Design review of a minibinder against the DUSP16 rhodanese domain

The starting design is a 74-residue minibinder that lays a beta sheet against the rhodanese domain of human dual specificity protein phosphatase 16 (DUSP16). All structures and outcomes here are computed predictions, and real binding may differ.

Target sequence: GTEKVLLIDSRPFVEYNTSHILEAININCSKLMKRRLQQDKVLITELIQHSAKHKVDIDCSQKVVVYDQSSQDVASLSSDCFLTVLLGKLEKSFNSVHLLAGGFAEFSRCFPGLCE

Starting design: MKIEIEKKSKNMWEITLKDSKNKPLYKAQVITTVLGTRGYILAVKRKNKGLEFFFAKTLEEAIELFKELYEEEQ

Structure prediction before any mutation:
């Protein structure tokens, strides 16, 4: 079929559980999980499959889009924040990785009916 | 049939396909993406499939995909 996007919510689980974009899977990074990703103790593809309850087949040609609460661009991110680490790991596994500009705050304000 | 585009915010638009009587037939949302070069996400509630997201490199590509998805559902 058409080339679909894998949408990843990179916010803490509490925020995801409260509300998120429909069809987004949560990659919830605690300090422990961030460290394990940095040390390659967990594979990002396995984390995605686990978070999607194994309903997603992973392949490197998929387009991946990530969002946090409100980031407008990558240039303003600190080098050690969870989102920066996650984007780096995703770029190693997928050919096409992108950040949703404006995050959940802008999306949910504009399209509240597309959130659950 | 015509396509109307409404800017909702700095990074987000809503596009609507309408018939000659101005009745909305199909809607989608377009959102800017970043990382390297600019891109766009087309978000579409598909008949019997729920919300799906598609990537496009340009707004023109997003609009063309939007039309194709409508045609596919007919």
């Amino acid at each position: 079929g058409t080339e679909k996007v894998l949408l990843i919510d990179s916010r803490p689980f509490v925020e995801y559980n409260t509300s998120h974009i429909l069809e987004a899977i949560n990659i919830n990074c605690s300090k422990l999980m961030k460290r394990r990703l940095q040390q390659d103790k967990v594979l990002i593809t396995e984390l995605i499959q686990h978070s999607a309850k194994h309903k997603v087949d992973i392949d490197c040609s998929q387009k991946v889009v990530v969002y946090d609460q409100s980031s407008q661009d990558v240039a303003s991110l600190s080098s050690d924040c969870f989102l920066t680490v996650l984007l780096g790991k995703l770029e190693k596994s997928f050919n096409s990785v992108h950040l949703l500009a404006g995050g959940f705050a802008e999306f949910s304000r504009c399209f509240p009916g597309l959130c659950e | 049939m015509k396509i109307e585009i409404e800017k909702k915010s700095k990074n987000m638009w809503e596009i609507t396909l309408k018939d000659s009587k101005n009745k909305p037939l199909y809607k989608a949302q377009v959102i800017t993406t970043v990382l390297g070069t600019r891109g766009y996400i087309l978000a579409v509630k598909r008949k019997n499939k729920g919300l799906e997201f598609f990537f496009a490199k340009t707004l023109e590509e997003a609009i063309e995909l939007f039309k194709e998805l409508y045609e596919e559902e007919q």

The binder's third strand pairs with the target backbone, T32 with target A101 and V34 with target L99. Binder M12, Q29 and I31 cover a hydrophobic patch around target F107, F111 and L114, while binder S9 and N11 hydrogen-bond to target E106 beside it. On the fifth strand, binder F53 pairs with the backbone of target V5, and binder E52 forms a salt bridge with target K4. Each variant is made from the best design so far, the incumbent, and compared with it.

T33I changes a third-strand threonine that rests against target V65 and H98. Predicted affinity stays about the same, and the starting design remains the incumbent. Isoleucine also reaches target L99, but the backbone bond from binder F53 to target V5 is lost, so gain and loss may cancel.

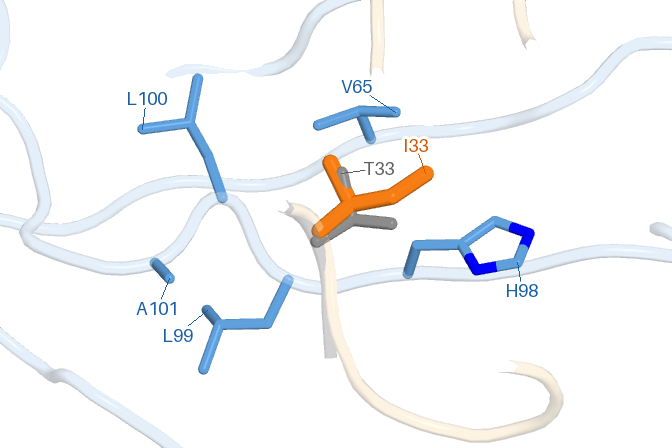
T33I beside target V65 and H98 to A101, with the old side chain gray, the new one orange and target residues blue. Each close-up shows one of several predicted models, with close polar atoms joined by dashes; only those that persist from model to model count as bonds in the text.

T32Y replaces the neighboring threonine, which meets target A101 through its backbone. The variant is predicted to bind about as tightly as the incumbent and is set aside. Tyrosine keeps the backbone bond, and its ring finds no partner, which suggests that the side chain matters little here.

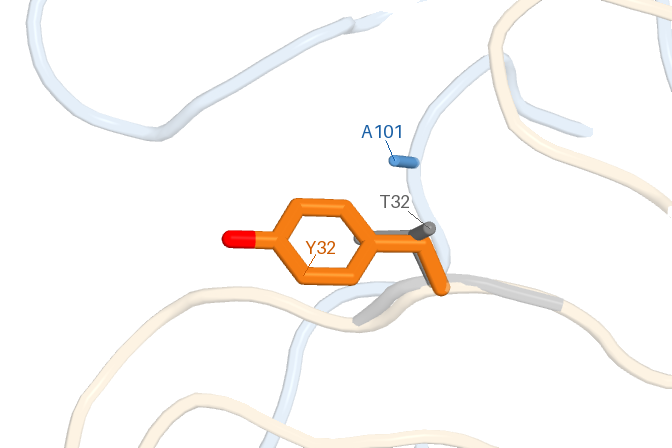
T32Y with target A101.

I31R puts a charged residue in place of the third-strand isoleucine lying against target L100, F107 and F111. Predicted affinity falls sharply, and the change is dropped. Arginine still touches those residues, and adds a salt bridge to target E106 and a hydrogen bond to the backbone of target A101. These probably cannot repay the cost of burying a charge in a hydrophobic patch, and binder K8 also loses contact with target C110 and F111.

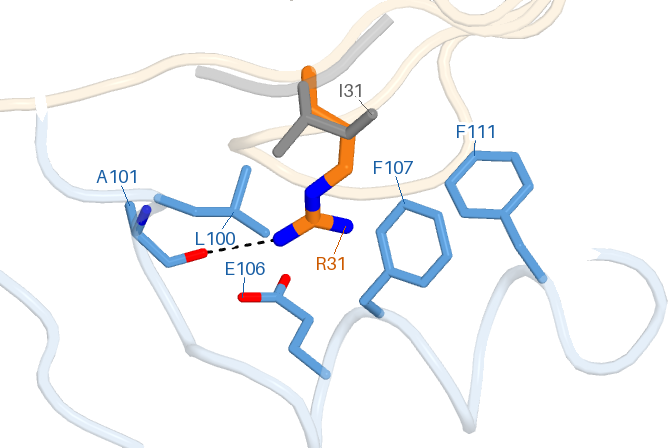
I31R among target L100, A101, E106, F107 and F111.

T32K places lysine at the position whose backbone pairs with target A101. Predicted binding is essentially unchanged, so threonine stays. As with tyrosine, the backbone bond persists and the new side chain adds no contact.

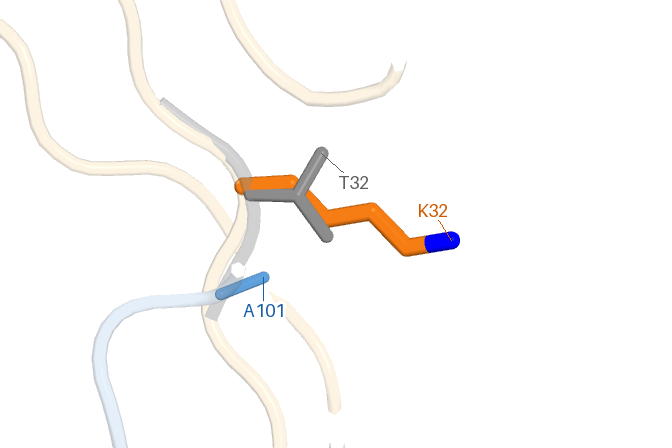
T32K with target A101.

S9R replaces the first-strand serine that hydrogen-bonds to target E106. This variant is a poorer predicted binder and is not kept. Arginine gives up that bond and lies against target R109 and C110, while binder N11 loses its bond to target Q72. Lost hydrogen bonds and repulsion from target R109 are the likely causes.

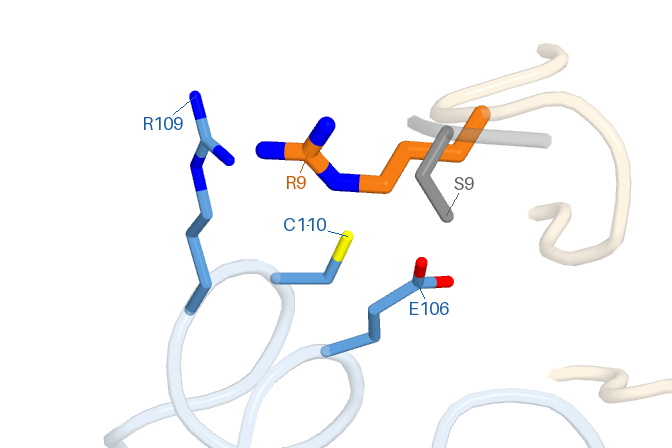
S9R near target E106, R109 and C110.

R38Y changes a loop arginine that has no consistent contact with the target. The change is predicted to strengthen binding, and the variant becomes the incumbent. Tyrosine settles against target K63 and H98, binder G36 gains a backbone bond with target V97, and binder F55 reaches target V5 and V65. A neutral ring plausibly suits a surface of lysine and histidine better than another positive charge does.

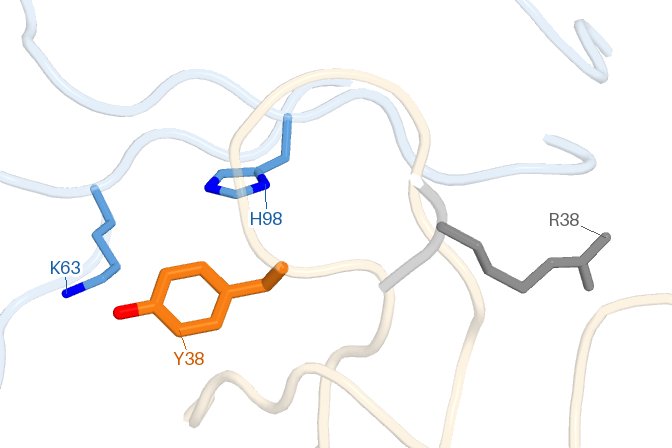
R38Y with target K63 and H98, the old binder overlaid on the new pose.

K23T, Q29M, T33S and K45P come together. In the incumbent, loop residue K23 makes no lasting contact, Q29 touches target F111 and L114, T33 touches target H98, and fourth-strand K45 touches target L114. Predicted affinity holds level, and none is carried forward. Methionine and proline keep their predecessors' partners, and serine hydrogen-bonds to target H98, but binder I31 loses target F111. Individual gains and losses could be hidden within the group.

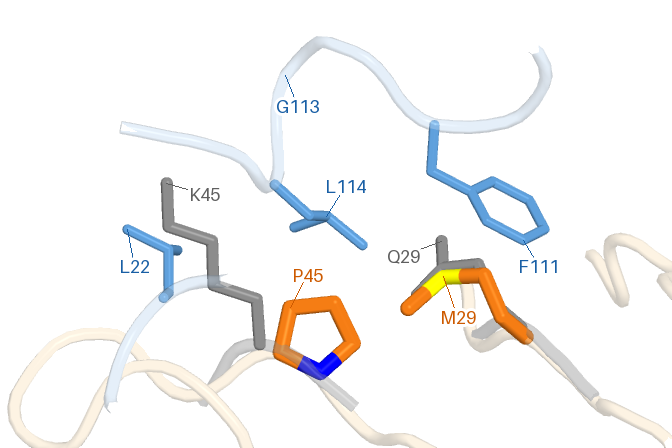
Q29M and K45P with target L22, F111, G113 and L114.

T32K returns, now alongside Y38, again replacing a threonine bonded through its backbone to target A101. This time predicted affinity rises slightly, and lysine joins the incumbent. Its contacts match those of threonine, and the only addition is between binder T33 and target L100. Since the same change was neutral earlier, a small adjustment that depends on context seems more likely than a need for lysine.

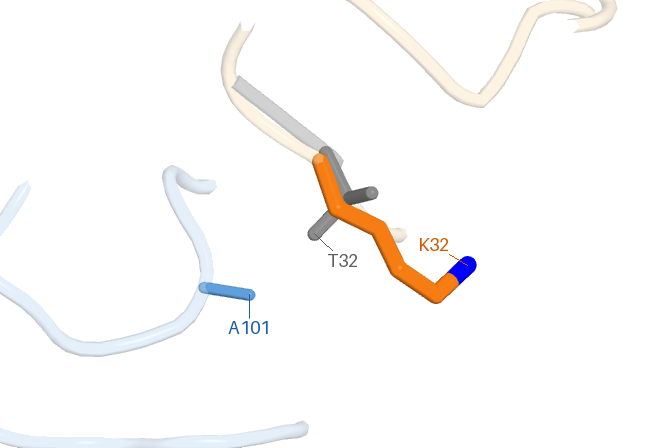
T32K beside target A101.

T33V swaps a hydroxyl for a methyl group on a residue now touching target H98, L99 and L100. It is predicted neither to strengthen nor to weaken binding appreciably, and the incumbent stands. Valine retains target H98 and L99 but not L100. As with isoleucine, the hydroxyl appears dispensable, with little to gain from removing it.

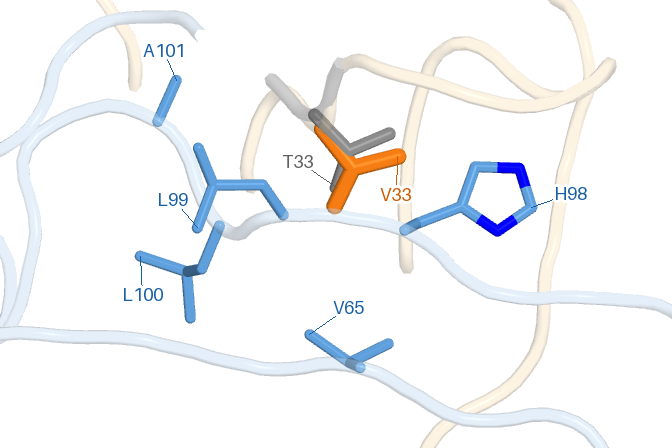
T33V with target V65, H98, L99, L100 and A101.

F54Y adds a hydroxyl to a fifth-strand ring that has no stable target partner in the incumbent. Predicted affinity hardly moves, and phenylalanine stays. Tyrosine does not engage the target either, which probably explains the indifference.

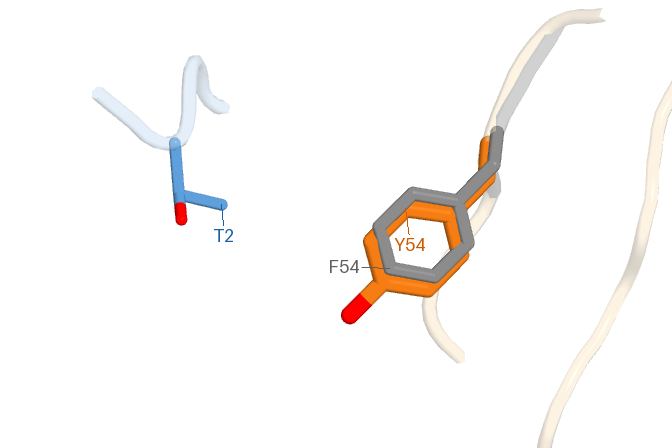
F54Y with target T2.

Q29Y replaces the third-strand glutamine lying over target F111 and L114. The variant is predicted to bind slightly more tightly and takes over as the incumbent. Tyrosine has the same partners, so the contacts alone do not explain the gain, though an aromatic ring may cover this nonpolar surface better than an amide.

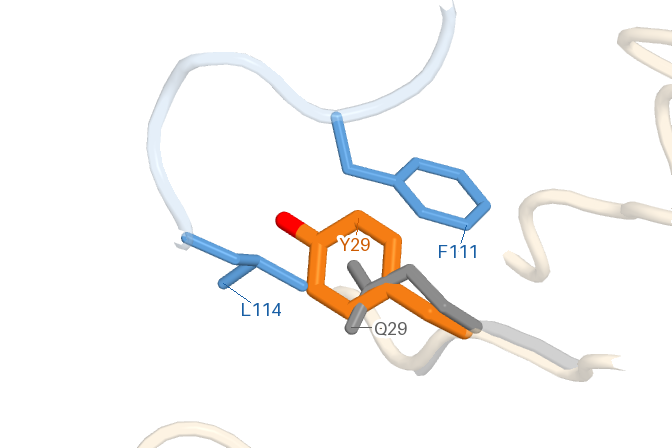
Q29Y with target F111 and L114.

K45Y changes a fourth-strand lysine that touches target L22 and L114 and hydrogen-bonds to the backbone of target G113. The result is an equivalent predicted binder, which is not adopted. Tyrosine holds on to target L22 alone. New backbone hydrogen bonds, from binder K49 to target K4 and binder L51 to target E23, may make up the difference.

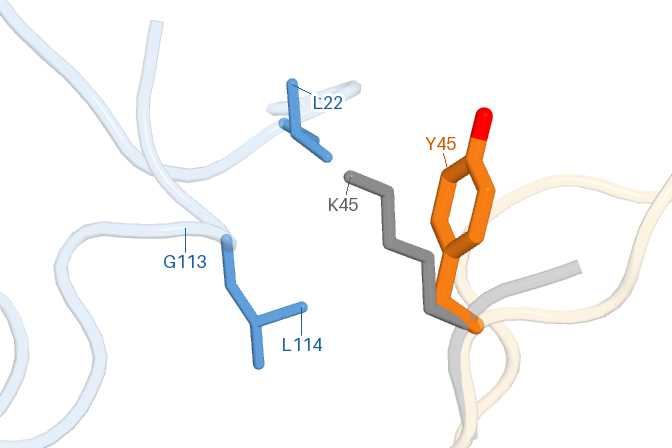
K45Y with target L22, G113 and L114.

F53Y adds a hydroxyl to the fifth-strand phenylalanine seated against target V5 and L7. It is predicted to destabilize the complex severely and is discarded. Tyrosine actually touches more of the target, reaching I21, L22 and E23 and bonding to the backbones of V5 and L22, while binder T33 loses target L99 and L100. The contacts do not readily explain so large a fall, but fitting a polar group into this hydrophobic site may be costly and may shift the sheet.

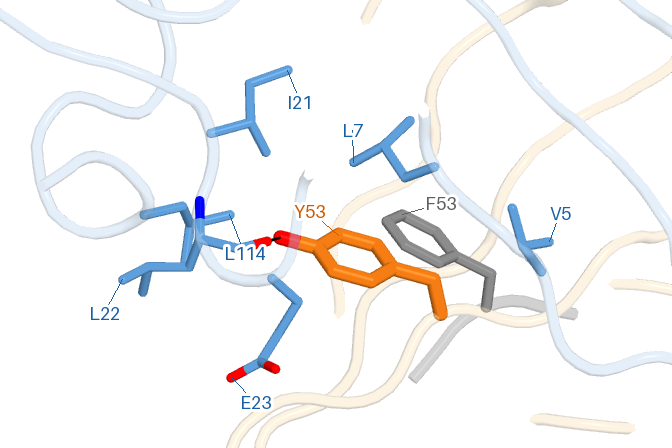
F53Y among target V5, L7, I21, L22, E23 and L114.

F55W enlarges the fifth-strand ring that contacts target V5, K63, V65 and H98. The variant is predicted to bind more weakly, so phenylalanine is retained. Tryptophan keeps target K63 and H98 and gains a backbone bond with target E3, but loses both valines, and binder G36 no longer pairs with target V97. The larger ring probably fits less well against the valines.

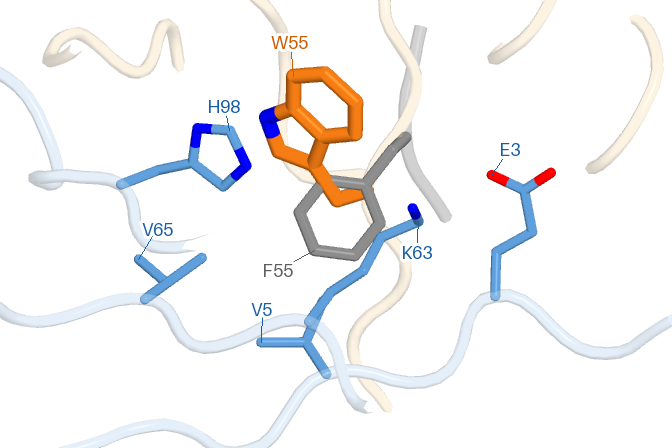
F55W with target E3, V5, K63, V65 and H98.

T33V, L35G, I41L and E68M are made together. Beforehand, binder T33 touches target H98, L99 and L100, loop residue L35 touches target V74 and L87, fourth-strand I41 touches target L100, and E68 on the binder's helix has no regular target contact. Predicted affinity rises slightly, and all four enter the incumbent. V33 lies against target H98 and L99, G35 only grazes the target, L41 meets target V5 and V65, and M68 remains unengaged. Binder T37 and Y38 gain backbone hydrogen bonds to target H98. A more flexible loop or the leucine's new seat could be responsible, but no single change can be credited.

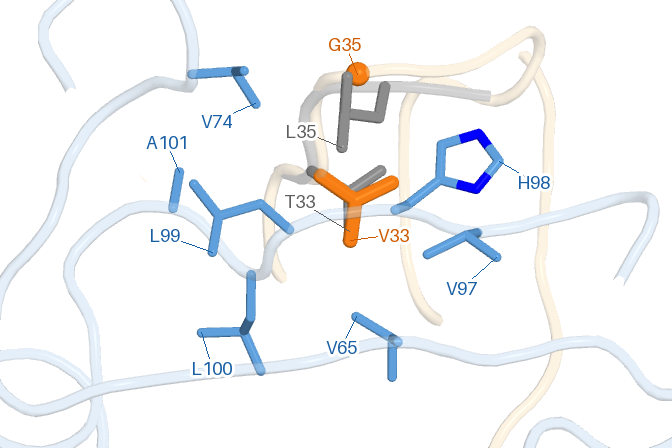
T33V and L35G with target V65, V74 and V97 to A101.

K45P puts proline in place of a lysine that now only brushes target G113 and L114. Predicted binding is much the same, and the incumbent is unchanged. Proline makes no lasting contact, and binder E52 loses its salt bridge with target K4 while binder L51 gains a backbone bond to target E23. Like the tyrosine result, this suggests that position 45 contributes little.

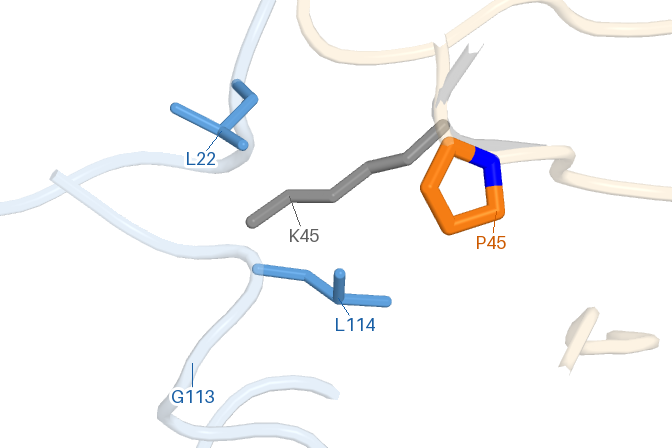
K45P with target L22, G113 and L114.

The best design carries Q29Y, T32K, T33V, L35G, R38Y, I41L and E68M. It is a far better predicted binder than the starting design, and its interface is modelled with confidence.

Final design: MKIEIEKKSKNMWEITLKDSKNKPLYKAYVIKVVGGTYGYLLAVKRKNKGLEFFFAKTLEEAIELFKMLYEEEQ

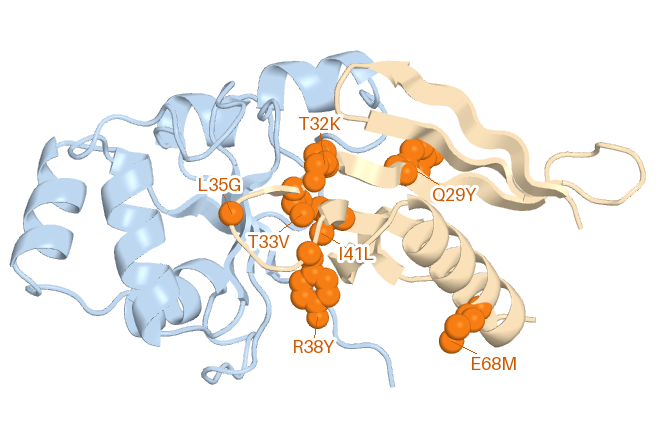
The final complex, with the target pale blue, the binder pale orange and side chains that differ from the start as orange spheres.

The predictions favor a sheet that pairs with the target backbone at L99, A101 and V5, and brings closely fitting nonpolar side chains to the surfaces nearby. Among the residues tried, that means isoleucine at binder position 31 against target L100, F107 and F111, phenylalanine at 53 against target L7 and I21, and phenylalanine at 55 against target V5 and V65. Around this core they favor a small hydrogen-bonding residue at binder position 9 for target E106, tyrosine at 38 for target K63 and H98, and, more mildly, tyrosine at 29 over target F111 and L114. Binder positions 32, 33, 45 and 54 tolerate the changes tried. What the predictions advise against is positive charge at 31 or beside target R109, a ring hydroxyl at 53 and extra bulk at 55, even where such a change brings new contacts.